Interviewer: The target is a DinB family protein from Lacihabitans: MNTTEIYLKIEEVFADYSKSLEKYSPSQFDFKADEETWSLVQMYEHVCVTSKKFFLAKTKRCLERRNGQEGGEKNSAGENVFKYGGFPPKMKFKMPAAVAEIPIFGQSVDHYKKEIDEILSSAKLFIEAVESDLGTYKTQHPALGMLNAKEWFHSLEMHSRHHLNQKVELEALSAHV

The starting design is a minibinder: MDDDFDPNDPGDPFFSREAARRILAEAAAIAARYMTPEGKQWLRDNGYTEDDIAEIRAWTWQVADMFVDR

Computed backbone of the complex, before any changes:
């Protein structure tokens, strides 16, 4: 899959997120079924923040050849994720207390419409540089091993697409609000 | 979902449970050290920007996201 094809998939996924924002009342958006289950707004915050501050940030570091190295390989989990084009279903571990204490500050529906536009604009600006990159400079992914710029860029698509199933589940949980 | 993945196996073939524990423990350690108000202030005092702090936060949540049902 070339970088333009990856971008078109990113655009498709975020169009789904953006279209769904048109339908949420404030009460539905903020609704939490319990303390261990995200609200829709918490999921949107997670997807938008990790897209900008993790996936696109790591793509940029590879393109700038910063905080990584020449060479290195994905581990077996990383090979499978890219082979199948997606993350596996989550394991049922408990959230570590220190991570759970990090607040997820929710914003308005209009905020996330603007965030999605910014994510798409930033991703679009990377297409040429990512496609031209030799793919030899890599940075460490905590669970997948060494990834190059194109693999980090594709990870944005896979991660954001992965959360679409969660979006449907959270919509169902909040439908009565 | 891939055809090789077995959802009935508690040991995810993408990750062993031991590997998942180590990765989560690293995320927990980073969060405990740096994502508290005191930890963030230490980072600021030592030349880390707000963008750097946001990247550390995103890292800890992305790592947890891989293994924790929310």
């Amino acid at each position: 899959m070339n970088t333009t094809e990856i971008y078109l998939k990113i655009e498709e996924v975020f169009a789904d997120y953006s279209k769904s924002l048109e339908k949420y009342s404030p009460s539905q958006f903020d609704f939490k079924a319990d303390e261990e289950t995200w609200s829709l707004v918490q999921m949107y915050e997670h997807v938008c923040v990790t897209s900008k501050k993790f996936f696109l940030a790591k793509t940029k570091r590879c393109l700038e050849r910063r905080n990584g190295q020449e060479g290195g390989e994905k581990n077996s989990a990383g090979e499978n994720v890219f082979k199948y084009g997606g993350f596996p279903p989550k394991m049922k571990f408990k959230m570590p207390a220190a991570v759970a204490e990090i607040p997820i500050f929710g914003q308005s529906v209009d905020h996330y419409k603007k965030e999605i536009d910014e994510i798409l604009s930033s991703a679009k600006l990377f297409i040429e540089a990512v496609e031209s990159d030799l793919g030899t400079y890599k940075t460490q992914h905590p669970a997948l091993g060494m990834l190059n710029a194109k693999e980090w860029f594709h990870s944005l698509e896979m991660h954001s697409r992965h959360h679409l199933n969660q979006k449907v589940e959270l919509e169902a949980l909040s439908a009565h609000v | 979902m891939d055809d090789d993945f077995d959802p009935n196996d508690p040991g995810d073939p993408f990750f062993s449970r031991e590997a998942a524990r180590r990765i989560l423990a690293e995320a927990a350690a980073i969060a405990a050290r740096y994502m508290t108000p005191e930890g963030k202030q230490w980072l600021r005092d030592n030349g880390y920007t707000e963008d750097d702090i946001a990247e550390i936060r995103a890292w800890t949540w992305q790592v947890a996201d891989m293994f924790v049902d929310r």

All structures and binding outcomes here come from computation, and none is measured.

The first step is F5Y. True or false: the binder is predicted to bind less well than the starting design.

Designer: True, it is predicted to bind less well, and it has no reliable pose. The binder's F5 lies in a loop with no stable target contact, so the contacts don't explain why an added hydroxyl matters. The starting design remains the parent sequence.

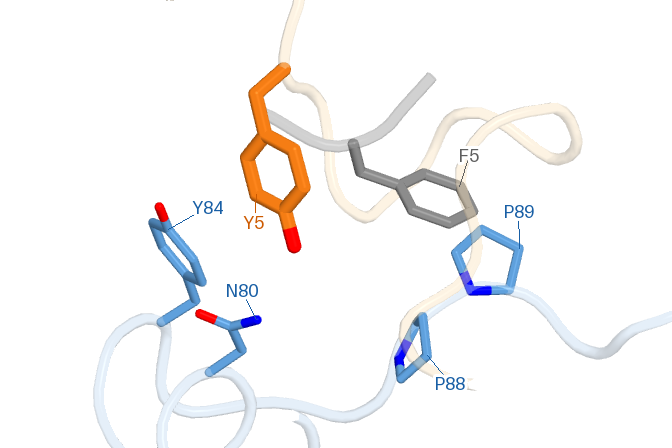
F5Y laid onto the earlier pose near target N80, Y84, P88 and P89, with the old side chain gray, the new one orange and target residues blue. Dashes in these pictures mark polar contacts in a single prediction; the text follows the consensus of the predictions, so the two can differ.

Interviewer: Is a variant with F5A, A20R and D65T predicted to bind worse than the parent sequence?

Designer: Yes, far worse, with no dependable pose, so it is dropped. In the parent sequence, binder A20 rests against target F93, while D65 in helix 3 hydrogen-bonds to target H46, H159 and H163 and forms a salt bridge with K90. Threonine is shorter and uncharged, and arginine may crowd F93, but the edits can't be separated.

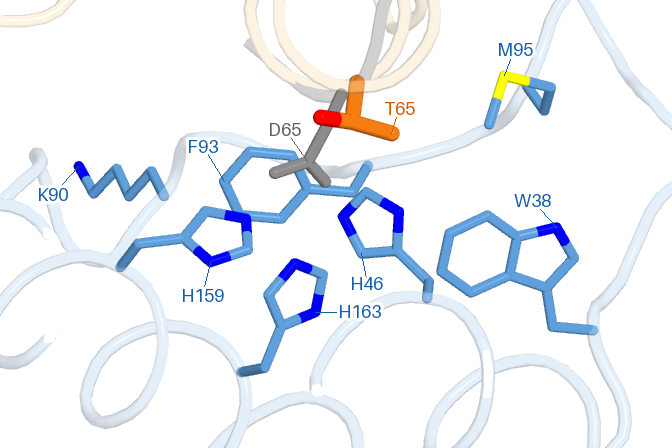
D65T with target H46, K90, H159 and H163.

Interviewer: Is the G11A and T60I variant predicted to be the better binder?

Designer: Yes, predicted far better, and it becomes the parent sequence. Binder position 11, in a loop, makes no lasting contact either way. In helix 3, T60 only grazes target V99 and I102, whereas I60 nestles against both. A larger, nonpolar side chain plausibly suits that greasy patch, though G11A may also help by stiffening the loop.

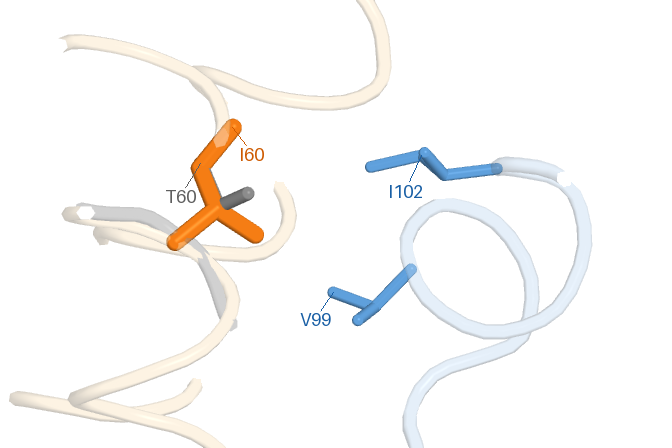
T60I with target V99 and I102.

Interviewer: True or false: with I23V, Q62K and D65P, predicted binding falls below that of the parent sequence.

Designer: True, far below, and the pose is uncertain, so none is kept. Binder I23 touches target A143, and Q62 lies against target F54 and F55 while hydrogen-bonding to H159. Valine shortens the first, and lysine brings charge to the second. Proline removes the carboxylate that meets the target's histidines and may distort helix 3. Any of these could contribute.

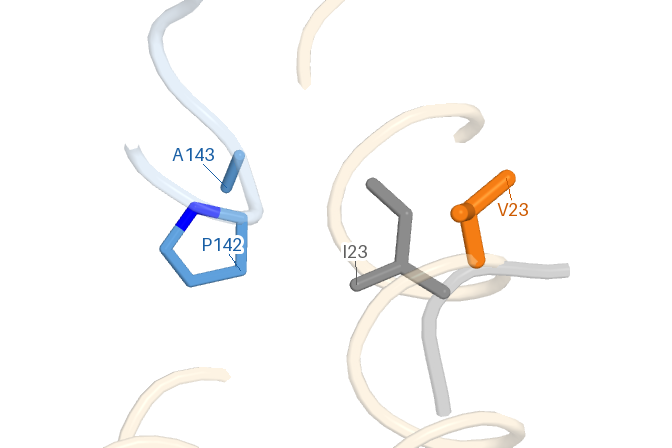
I23V laid onto the earlier pose beside target P142 and A143.

Interviewer: Does A64F make the predicted binding worse?

Designer: Yes, it is predicted worse and is set aside. Binder A64, in helix 3, touches target M95, and phenylalanine reaches P96 and V99 as well. But binder I60 loses target I102, and binder A31 loses target A98. I infer that the ring displaces neighbors that already fit.

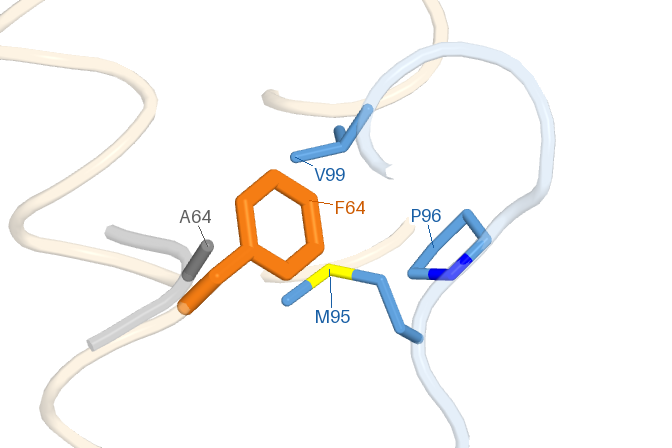
A64F with target M95, P96 and V99.

Interviewer: Are Q62E, F67V and R70S together predicted to give a better binder?

Designer: No, predicted far worse, without a trustworthy pose, so the parent sequence stays. Glutamate puts a charge where binder Q62 meets target F54 and F55. Binder F67 leans on target M91 and pairs backbones with F93, while R70 lies along target W38 and M95. Smaller side chains could give up that packing, but no single edit can be blamed.

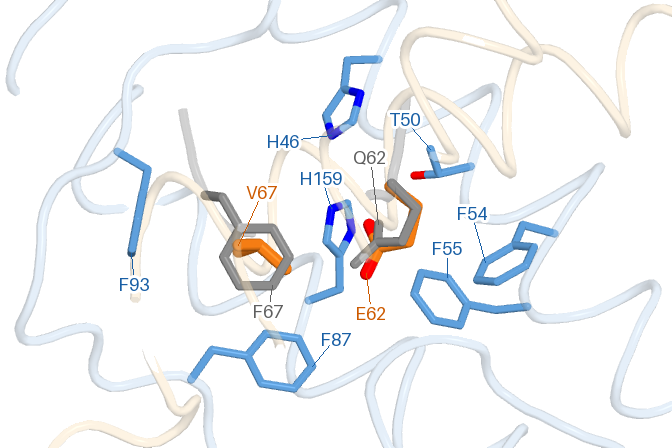
Q62E and F67V with target F54, F55, F93 and H159.

Interviewer: True or false: with D12M and V68A, the binder is no longer expected to bind as well.

Designer: False; it is expected to bind about as well, and the parent sequence is unchanged. Binder position 12 has no steady partner before or after. V68, in the loop after helix 3, contacts target F93, K94 and M95. Alanine keeps M95 and adds a backbone hydrogen bond to K90, so a small side chain seems tolerable here.

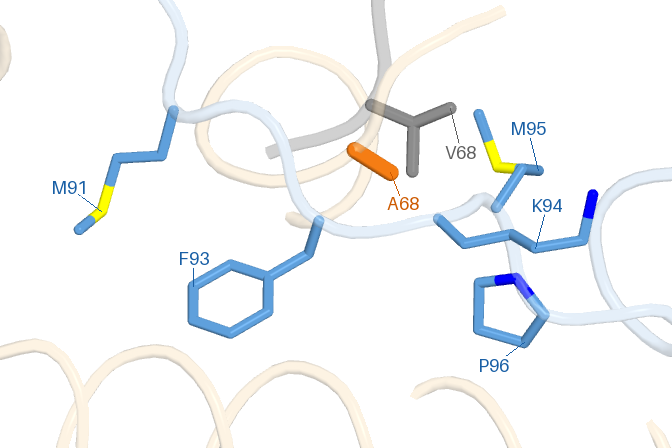
V68A with target F93, K94 and M95.

Interviewer: Is the R57W, A58M and V68F variant a worse binder in the predictions?

Designer: Yes, far worse, and it is discarded. Binder W57 still touches target I102 but lacks the arginine's hydrogen bond to the P103 backbone. Binder M58 extends from target K53 to V49 and F54, and F68 keeps the valine's partners, adding a backbone bond to K90. Meanwhile the binder's helix 1 loses contacts with target P96, V99 and I102. The combined bulk may be prying it away.

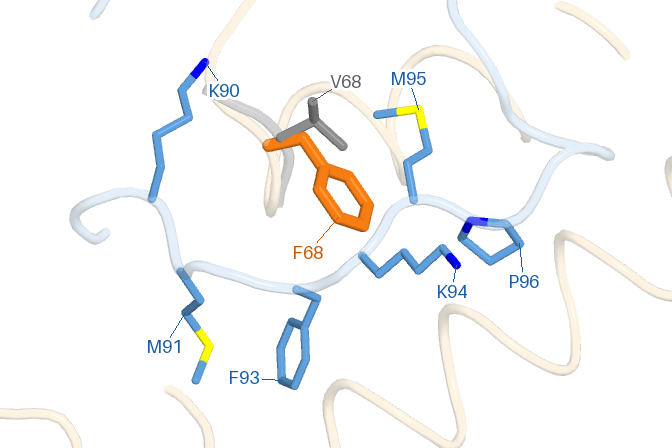
V68F with target K90, F93, K94 and M95.

Interviewer: Do F14Y, A28E and V68P improve predicted binding?

Designer: No, it is predicted far worse, with no convincing pose, and they are left behind. Binder F14 sits against target N80, V81 and P88, and A28 against target P96. The edits bring a hydroxyl and a charge to largely nonpolar contacts, and proline restricts the binder's backbone at 68. Which matters most is unresolved.

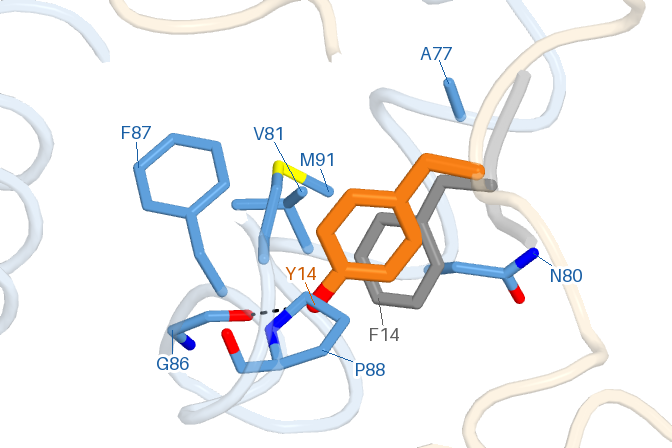
F14Y with target N80, V81 and P88.

Interviewer: True or false: with M66F, the binder is predicted to fall short of the parent sequence.

Designer: False; it is predicted to bind better and becomes the parent sequence. Binder M66, in helix 3, touches target H141 and A143. Phenylalanine keeps A143, gives up H141, reaches F87, P88 and L144, and gains a backbone hydrogen bond with M91. The ring appears to fill a hydrophobic space between target loops. Elsewhere, binder E55 gains a salt bridge with target K58.

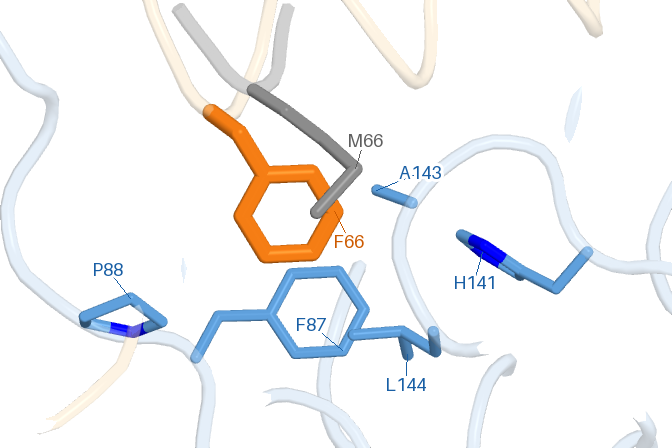
M66F with target F87, P88, H141, A143 and L144.

Interviewer: Is R17S predicted to weaken binding?

Designer: Yes, by a large margin, so arginine stays. Binder R17, in helix 1, lies against target F93, while serine only brushes M91 and F93. The salt bridge from binder E55 to target K58 also disappears. The long side chain may help seat the binder, though these contacts don't fully explain so large a drop.

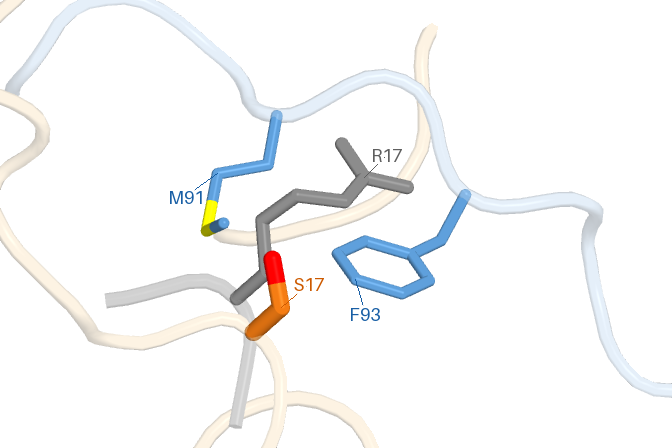
R17S with target M91 and F93.

Interviewer: Is the D9S and A19E variant the better binder by prediction?

Designer: No, predicted comparable, and it isn't adopted. Binder position 9, in a loop, has no persistent contact with either side chain. In helix 1, A19 has none either, and E19 just skims target N75. Both seem too peripheral in this pose to matter much.

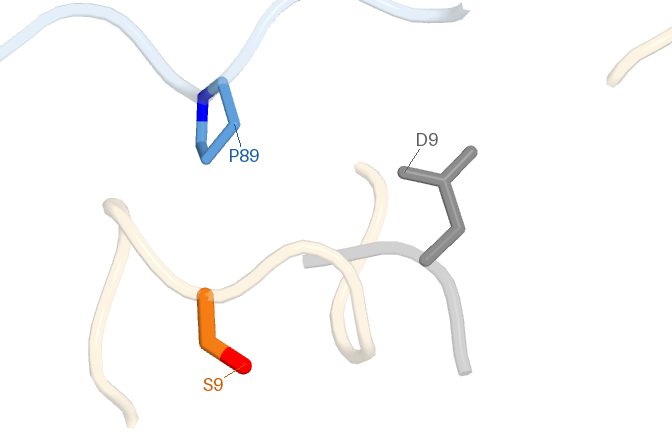
D9S near target P89, with the old binder laid onto the new pose.

Interviewer: True or false: D12A lowers predicted binding.

Designer: False; it is predicted to bind about as well, and the parent sequence stands. Neither side chain engages the target steadily, which suggests this binder loop doesn't need the charge.

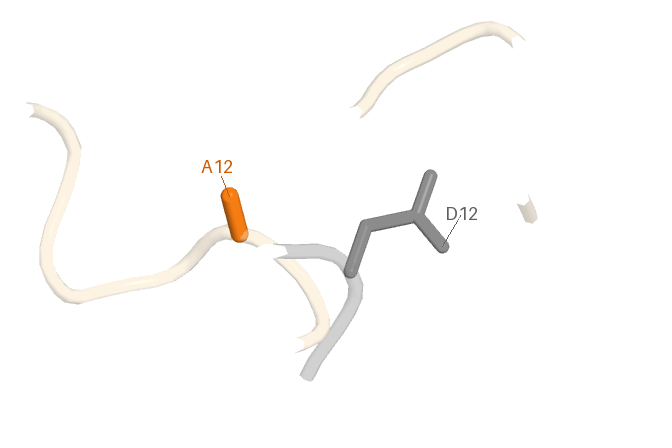
D12A, with no target residue close enough to be drawn.

Interviewer: Is the A58V and V68F variant expected to bind worse?

Designer: Yes, far worse, and it is not kept. Binder V58 adds target T50 to the alanine's contact with F54. Binder F68 spreads from target K94 and M95 onto F93 and P96, but loses the backbone bond with M91. Binder L24 loses target P96, as it does in the other V68F variant, and W59 loses target Q140 and H141. Crowding is plausible, but both variants enlarge 58 and 68 together, so neither position is singled out.

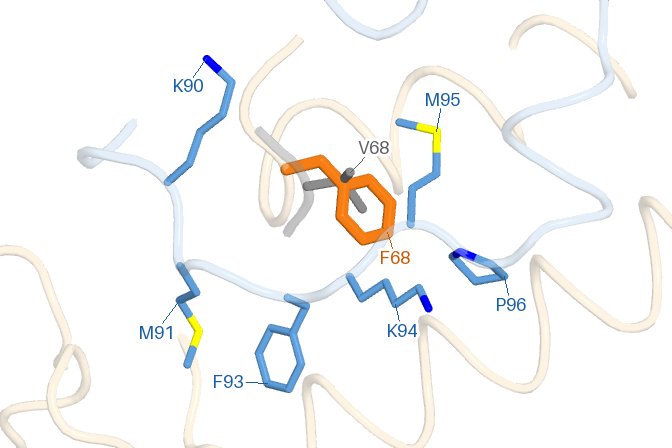
V68F with target M91, F93, K94, M95 and P96.

Interviewer: Is the variant with D9S, A19E and D69P predicted to be the better binder?

Designer: Yes, predicted better, and all three carry forward. Binder D69 only brushes target K90, K92 and F93, whereas P69 settles against K92. Binder S9 now touches K92 too and hydrogen-bonds to its backbone, while E19 still just skims N75. Since D9S and A19E alone change little, D69P makes the difference in this background, perhaps by holding the binder's tail in a useful shape. Binder R17 loses target F93 here, so that contact alone can't account for the R17S result.

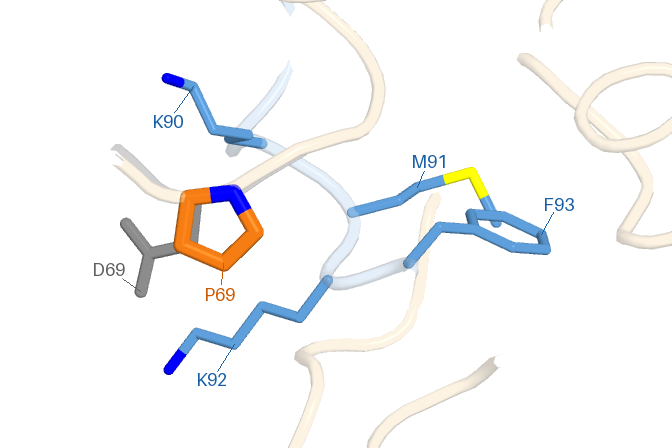
D69P with target K90, K92 and F93.

Interviewer: Which design comes out best overall?

Designer: That one, carrying D9S, G11A, A19E, T60I, M66F and D69P. It is predicted to bind far better than the start, with a confidently modelled interface: MDDDFDPNSPADPFFSREEARRILAEAAAIAARYMTPEGKQWLRDNGYTEDDIAEIRAWIWQVADFFVPR

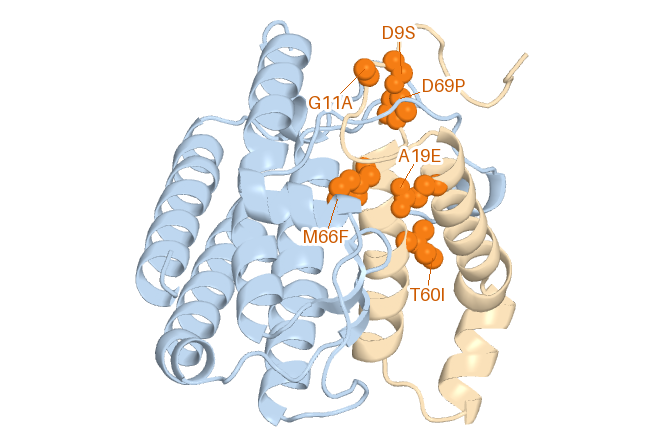
The whole final complex, with the target pale blue, the binder pale orange and side chains that differ from the start as orange spheres.

Interviewer: What does this target want from a binder?

Designer: The predictions favor a binder whose helix 3 carries the interface, with an aromatic ring at 66 against target F87, P88 and L144, and probably isoleucine at 60 against target V99 and I102. They favor keeping binder D65 at the target's histidines and Q62 beside target F54, F55 and H159, although those change only alongside other edits. Binder F14 and F67 supply further nonpolar contact, arginine is preferred to serine at 17, and proline suits 69, next to target K92.

They disfavor tyrosine at binder position 5, a ring at 64, and enlarging 58 and 68 together. Extra bulk seems to pay only where it fills space without pushing the rest of the binder off the target.